# Side-chain changes in a nanobody designed against an Aquimarina response regulator

The target was a response regulator from Aquimarina, or possibly one domain of it: MKTIRRILLVDDSEATIFFNKIILSKTGYADEILVAKNGLEALEIIKSGIIPEIIFLDINMPVMNGWKFLSEFQKLENVFRKTNIFLMLGSVLAAEDRAIADAIPEIKGFKGKMLSRVVMDTIMMEYFNEELTLI

The starting binder was a nanobody (VHH), numbered here sequentially rather than by antibody convention: QVQLVESGGGVVQPGRSLRLSCAASGFTFSSHFNGWYRQAPGKQRELVASIFLGSSSTNYADSVKGRFTISRDNSKNTMYLQMNSLKPEDTAVYYCATFDLTDTGILKYWGQGTQVTVSS

Backbone model:
């Protein structure tokens, strides 16, 4: 089974983090599961040189929300932006917000806030297939 | 105070070109998500083209790919939409927009719009 080094969960909900860590642990796709409870913590992890292969990013968070995180993330040098971001949504984005997300090349998709085996299998199949052709 | 002023709309024949301009004050385009939207009579407003801060990433609606080009001139704080090979279905009011991604949400600012009419 192919694995990746790191997945970062960015969410202010301890219940959501707990649930998603269990799912990720059971699938075994990642060697390390990192947690950030807001956009500022996530940004500081990345600025420290820890670049996860996948980031699961919630939007509504205290201190720094997901949109402000994305704004600051886009200002970083390219070496810090070599990651794949999935927006974790409670509901469908309004068309204007979706257009912003579509304009950010590191955003690879949109998922519900709760992960599952099926969701993770799909993401990882796409990740390993796209590793040779990522653009 | 954020302000956006569109210009360059008009009436043109199919196959011709127009260039829309959006002059901005109160912010710098390079710090925001920016775009051109359009609204045809009886339809919802739709994104036509966008350019995002930091990476200079552009995105286009499928209906305009290859025909329209978004650009910006930071020295003039002006955003442009070059519209080539215009079709009757491009007839709409065109709006420039700028969105500030903040800690409390997305702050959205719109121009007043400029009419583009493509007819023979």
């Amino acid at each position: 089974m192919k694995t990746i080094r790191r997945i970062l969960l960015v969410d202010d909900s301890e219940a959501t983090i707990f649930f998603n860590k269990i799912i990720l642990s059971k699938t075994g796709y990642a060697d390390e599961i990192l947690v950030a409870k807001n956009g500022l913590e996530a940004l500081e992890i990345i600025k420290s040189g820890i670049i996860p292969e996948i980031i699961f990013l919630d939007i509504n968070m205290p201190v720094m929300n997901g949109w402000k995180f994305l704004s600051e993330f886009q200002k970083l040098e390219n070496v810090f932006r070599k990651t794949n971001i999935f927006l974790m949504l409670g509901s469908v984005l309004a068309a204007e917000d979706r257009a912003i997300a579509d304009a950010i090349p590191e955003i690879k998709g949109f998922k519900g806030k709760m992960l599952s085996r099926v969701v993770m299998d799909t993401i990882m199949m796409e990740y390993f297939n796209e590793e040779l052709t990522l653009i | 105070q954020v302000q956006l002023v569109e210009s360059g709309g008009g009436v043109v024949q199919p196959g011709r070109s127009l260039r829309l301009s959006c002059a901005a004050s109160g912010f710098t385009f390079s710090s925001h998500f920016n775009g051109w939207y359009r609204q045809a009579p009886g339809k919802q407003r739709e994104l036509v083209a966008s350019i995002f801060l930091g990476s200079s990433s552009t995105n286009y609606a499928d209906s305009v790919k290859g025909r329209f080009t978004i650009s910006r001139d930071n020295s003039k704080n002006t955003m442009y939409l070059q519209m080539n090979s215009l079709k009757p279905e491009d007839t709409a009011v065109y709006y420039c927009a700028t969105f500030d991604l903040t800690d409390t949400g997305i702050l959205k600012y719109w121009g007043q719009g400029t009419q583009v009419t493509v007819s023979s």

The site spanned two largely helical stretches of the target, around W67–K75 and E96–A103, with adjoining loops. Its hydrophobic residues, including W67, A99, I100 and A103, were accompanied by polar N65 and Q74 and acidic E96 and D97. All structures and binding effects described here were computed, not observed.

## 1. F99W and T104S

In the binder's CDR3, F99 lay against target E96 and I100, while T104 grazed N65. Changing both was predicted to be highly detrimental to binding. The candidate could not be placed reliably, and the starting design was retained. Tryptophan may have been too bulky, although its effect was not isolated.

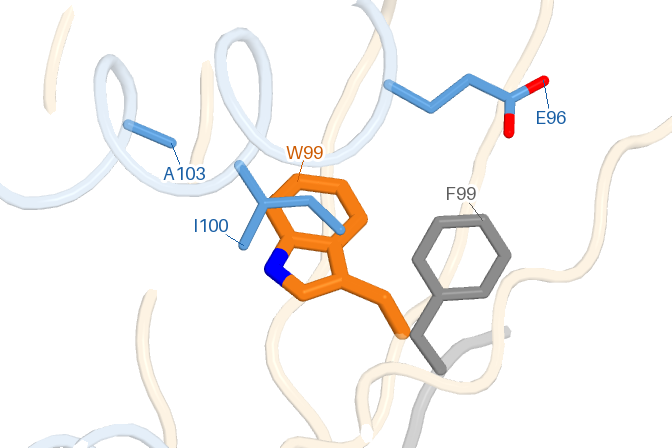
F99W beside target E96, I100 and A103, with the old side chain gray, the new one orange and target residues blue. Each close-up shows one of several predicted models, with close polar atoms joined by dashes; the text counts only contacts that most of the models share.

## 2. F33I, S50D and K108T

Binder F33 in CDR1 contacted target A99, I100 and A103; S50 in CDR2 brushed A103; and K108 in CDR3 formed salt bridges with E96 and D97. The variant was expected to be far less able to bind and was discarded. Its position was uncertain, but removing a positive charge and adding a negative one plausibly suited this acidic site poorly.

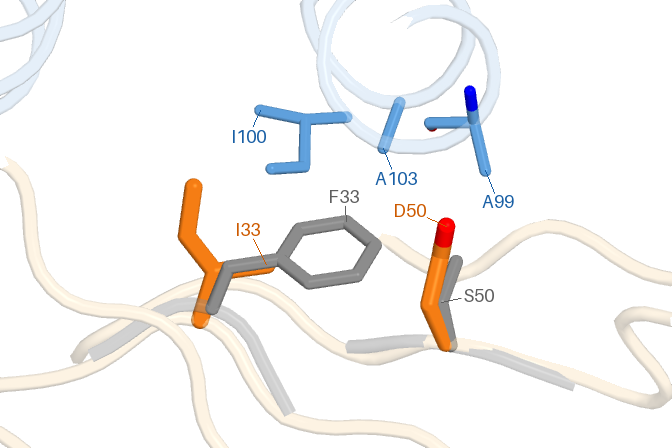
F33I and S50D laid onto the earlier design's pose, with target A99, I100 and A103.

## 3. S55T and K108R

Binder S55 in CDR2 hydrogen-bonded to target Q74, while K108 paired with E96 and D97. Of the starting design and this candidate, the better predicted binder was the candidate, which was carried forward.

In a shifted pose, T55 rested against target K75, and R108 lay along E96 while forming a salt bridge with D97. Binder F33 moved from I100 and A103 to Q74 and I104, and framework Y37 gained a hydrogen bond to the target's A99 backbone. Either change could have encouraged this reseating.

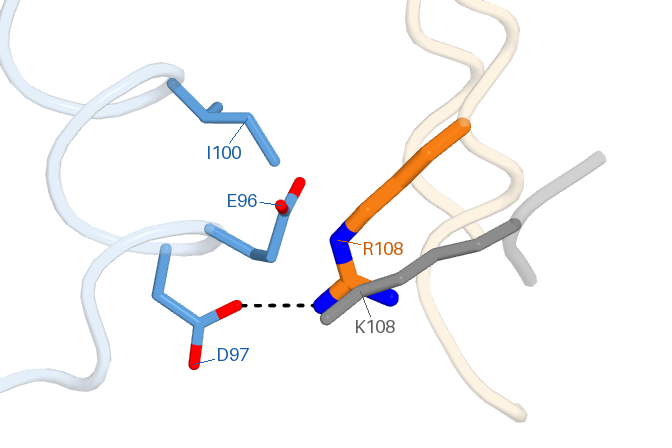
K108R with target E96, D97 and I100.

## 4. F29L

Binder F29 in CDR1 made no persistent target contact. Its replacement was computed to be strongly detrimental to binding and was dropped. No dependable complex emerged; the aromatic ring may have supported the loop from within.

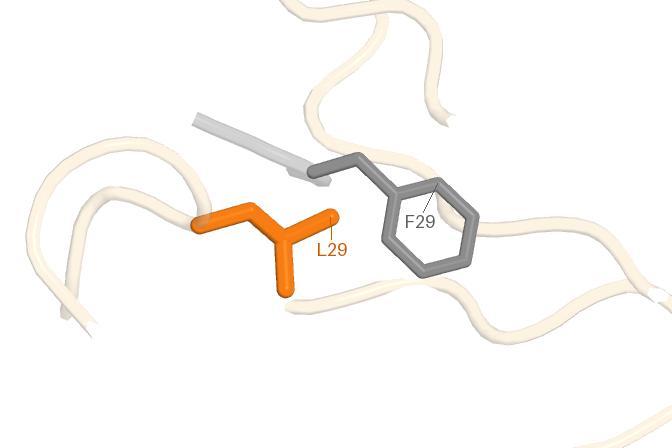
F29L, with no target residue near enough to draw.

## 5. L53T and S57N

Within CDR2, L53 now lacked a stable target contact, and S57 hydrogen-bonded to target R81. The variant was predicted to be better able to bind and became the best design so far. T53 also stayed off the target, while N57 bonded to Q74. The new amide bond partner or reduced exposure of hydrophobic surface might have helped.

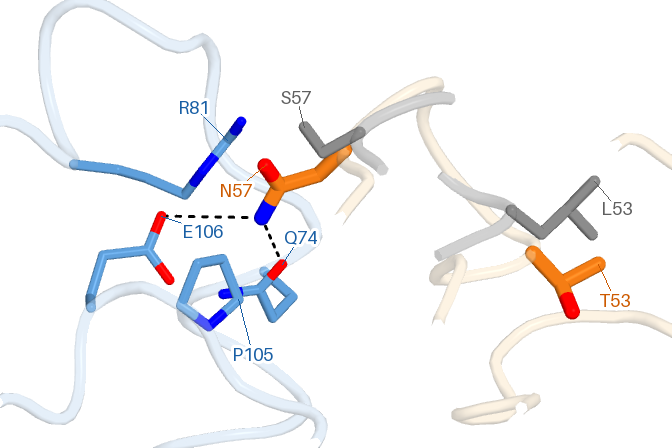
S57N and L53T with target Q74, R81, P105 and E106.

## 6. N59S and R108K

Binder N59 in CDR2 hydrogen-bonded to the target's D102 backbone and touched P105; R108 by now paired with both E96 and D97. The best design so far was much the better predicted binder of the two and was kept. S59 contacted A103 instead, K108 preserved both salt bridges, and binder Y37 lost its hold on A99. The missing bonds to the target backbone may have contributed.

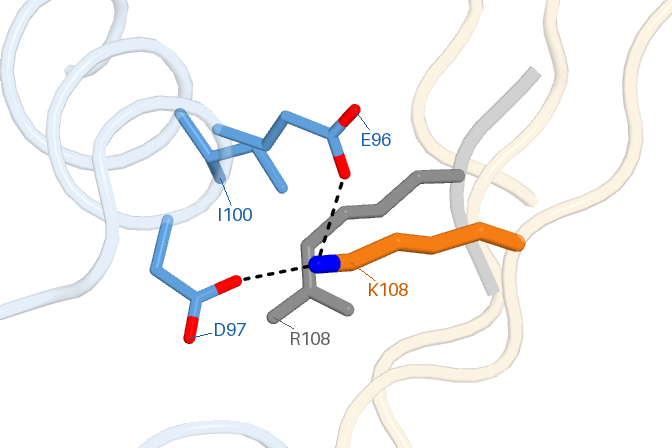
R108K with target E96, D97 and I100.

## 7. R108K

Binder R108, the partner of target E96 and D97, was next changed alone. The modelled effect on binding was detrimental, so arginine stayed. Lysine made both salt bridges, but binder F33 slid from S71, Q74 and I104 back to I100 and A103. Arginine's broader head group therefore seemed to affect seating beyond supplying charge. The larger loss in candidate 6 suggested a further cost from N59S.

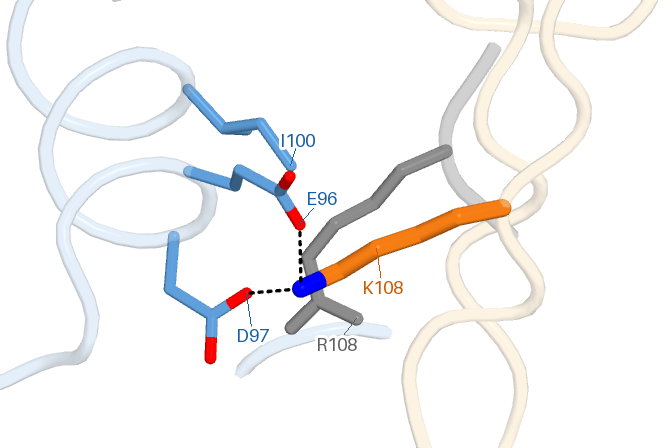
R108K beside target E96, D97 and I100.

## 8. G54A

Binder G54 in CDR2 had no lasting contact with the target. Alanine was expected to leave the nanobody better able to bind and was adopted. It made no lasting contact either, so the interface offered no explanation; a methyl group may have restricted the loop's flexibility.

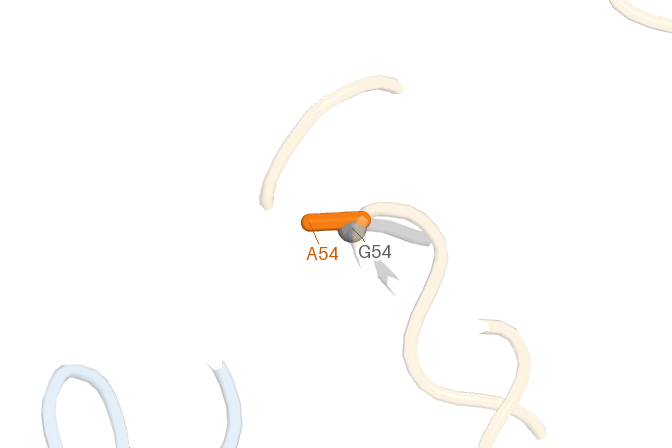
G54A, with no target residue close enough to show.

## 9. H32F and T104S

Neither H32 in CDR1 nor T104 in CDR3 consistently touched the target. Between this candidate and the best design so far, the latter was by far the better predicted binder and remained in place. The candidate had no credible binding geometry from which to read a cause.

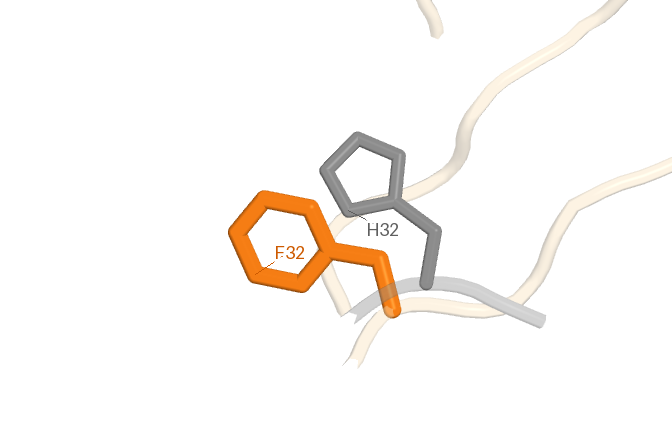
H32F, with no target residue within drawing range.

## 10. L101F and T102S

In CDR3, L101 sat against target W67 and I100, and the T102 backbone hydrogen-bonded to N65. Together the changes were predicted to be very detrimental to binding and were rejected.

F101 kept those contacts and added S71, but S102 only skimmed N65 and K68. Hydrogen bonds from binder D103 to the N65 backbone and from binder N57 to Q74 also disappeared. The larger ring or the loss of threonine's branch may have displaced the loop.

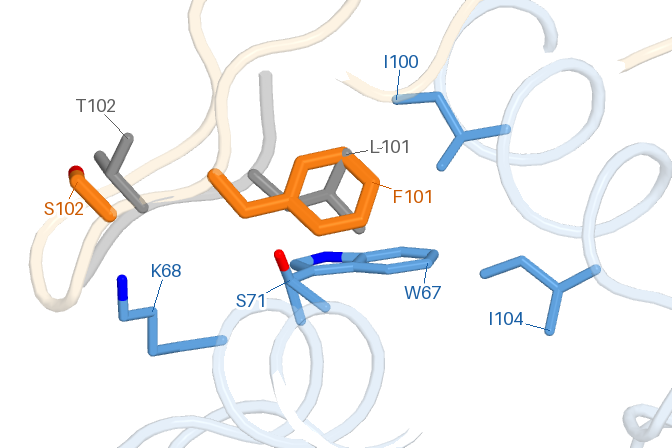
L101F and T102S with target W67, K68, S71, I100 and I104.

## 11. F33S and F99P

Binder F33 contacted target S71, Q74 and I104, while F99 covered I100. The variant was computed to be much less able to bind and was set aside. No reliable arrangement was found. Two aromatic side chains had been removed, and proline may also have distorted CDR3.

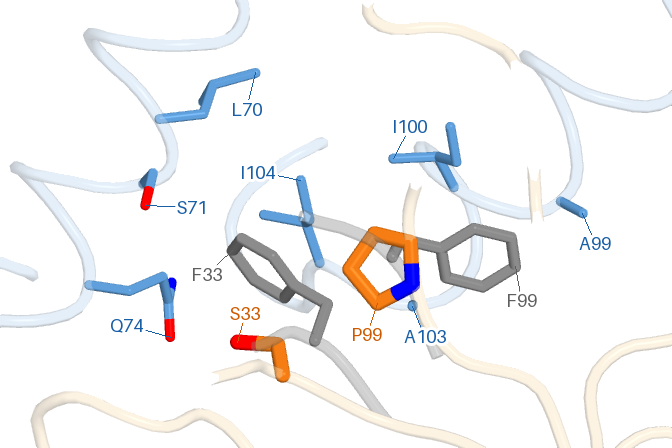
F33S and F99P laid onto the earlier design's pose, with target residues including S71, Q74, I100 and I104.

## 12. F33S and F52G

Binder F33 met target S71, Q74 and I104, and F52 in CDR2 leaned on Q74 and K75. The better predicted binder, by a wide margin, was the best design so far, which was retained. The candidate's placement was unresolved, perhaps because losing both rings left too little surface to meet the helices.

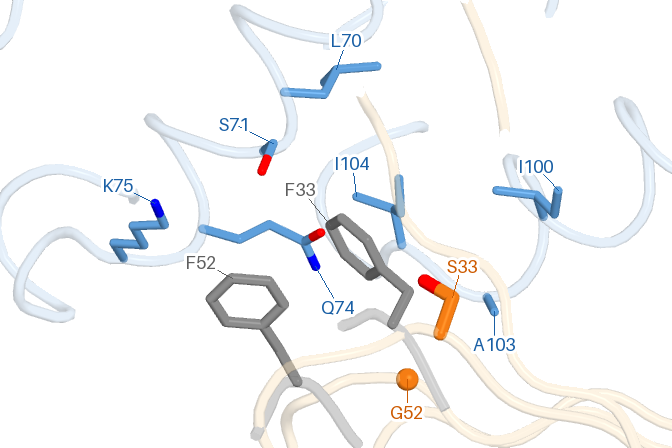
F33S and F52G with target residues including S71, Q74, K75 and I104.

## 13. H32F, F33N and T104S

Of these binder residues, only F33 steadily engaged the target, at S71, Q74 and I104. The combination was predicted to be beneficial for binding, and all three changes were carried forward.

Neither F32 nor N33 held a steady contact, and S104 only grazed N65. However, the pose shifted: binder F52 gained I100 and A103, framework L47 moved from target D102 to A99, and Y37 released A99. A smaller residue at position 33 may have let F52 reach the hydrophobic patch. Since candidate 9 differed only in lacking F33N, that change appeared decisive in this setting.

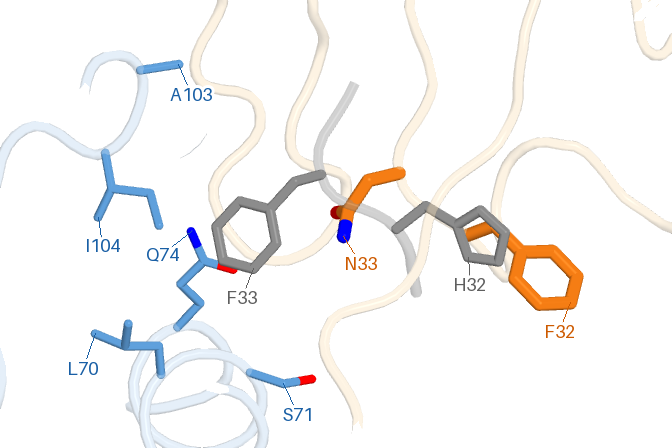
F33N and H32F with target L70, S71, Q74, A103 and I104.

## 14. S50T

Binder S50 made glancing contact with target A103. The threonine variant was expected to be about as able to bind and was not adopted. T50 brushed I100 and A103, and binder L101 gained L70 and S71, suggesting that the extra methyl group fitted but added little.

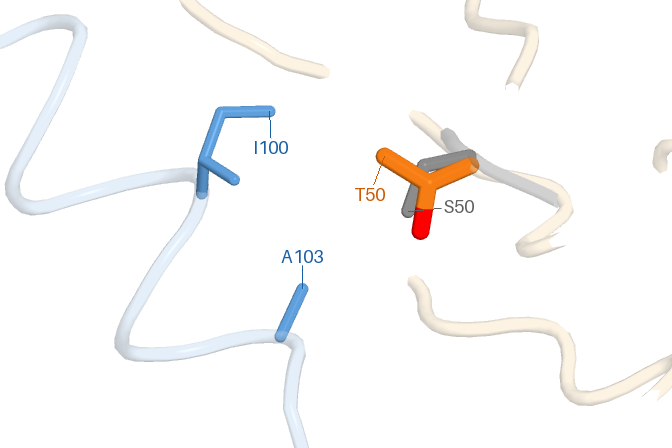
S50T with target I100 and A103.

## 15. T55I and R108K

Binder T55 rested on target Q74, while R108 lay along E96, hydrogen-bonded to its backbone and paired with D97. Of the two designs, the best design so far was the far better predicted binder and was kept.

I55 only skirted K75, L76, E77 and R81. K108 paired with both acids but lacked the backbone bond, and binder F52 and L47 lost I100 and A99, respectively. The result was consistent with a preference for arginine, although T55I may have shared responsibility.

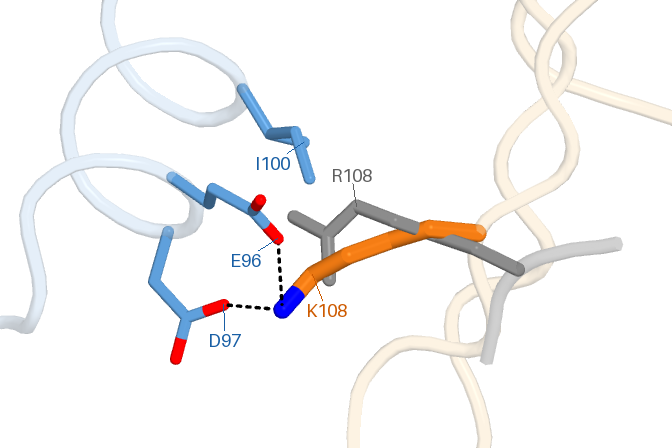
R108K near target E96, D97 and I100.

## The resulting design and the preferences of the site

The best design overall was candidate 13, predicted to bind far better than the start, with a confidently modelled interface. It carried H32F, F33N, L53T, G54A, S55T, S57N, T104S and K108R: QVQLVESGGGVVQPGRSLRLSCAASGFTFSSFNNGWYRQAPGKQRELVASIFTATSNTNYADSVKGRFTISRDNSKNTMYLQMNSLKPEDTAVYYCATFDLTDSGILRYWGQGTQVTVSS

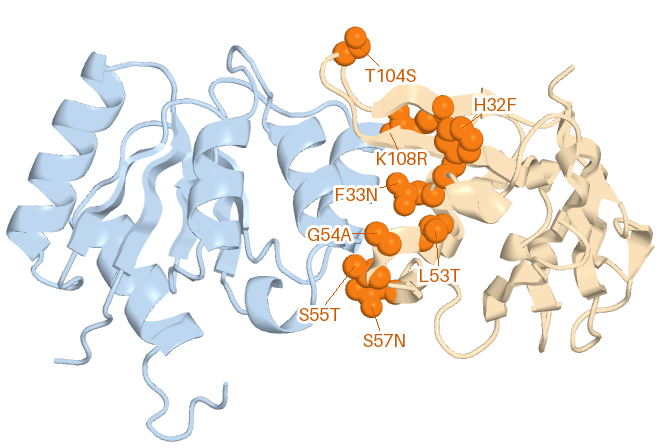
The final complex, with the target pale blue, the binder pale orange and side chains that differ from the start as orange spheres.

The predictions favored hydrophobic coverage of target W67, A99, I100, A103 and I104, shared among the binder's aromatic F52 and F99 and aliphatic L47, L101 and I106. Around this core, they favored arginine at 108 against target E96 and D97, compact A54 and T55 beside Q74, asparagine at 59, and a T102–D103 backbone positioned to hydrogen-bond with N65.

They disfavored lysine at binder position 108 and leucine at 29, even though the latter lay outside the interface. Combinations that enlarged residues 99 or 101, or removed the rings at 52 or 99, also fared poorly. Position 33 depended on context: the predictions favored giving up its ring for asparagine alongside F32 and S104, with F52 and F99 intact.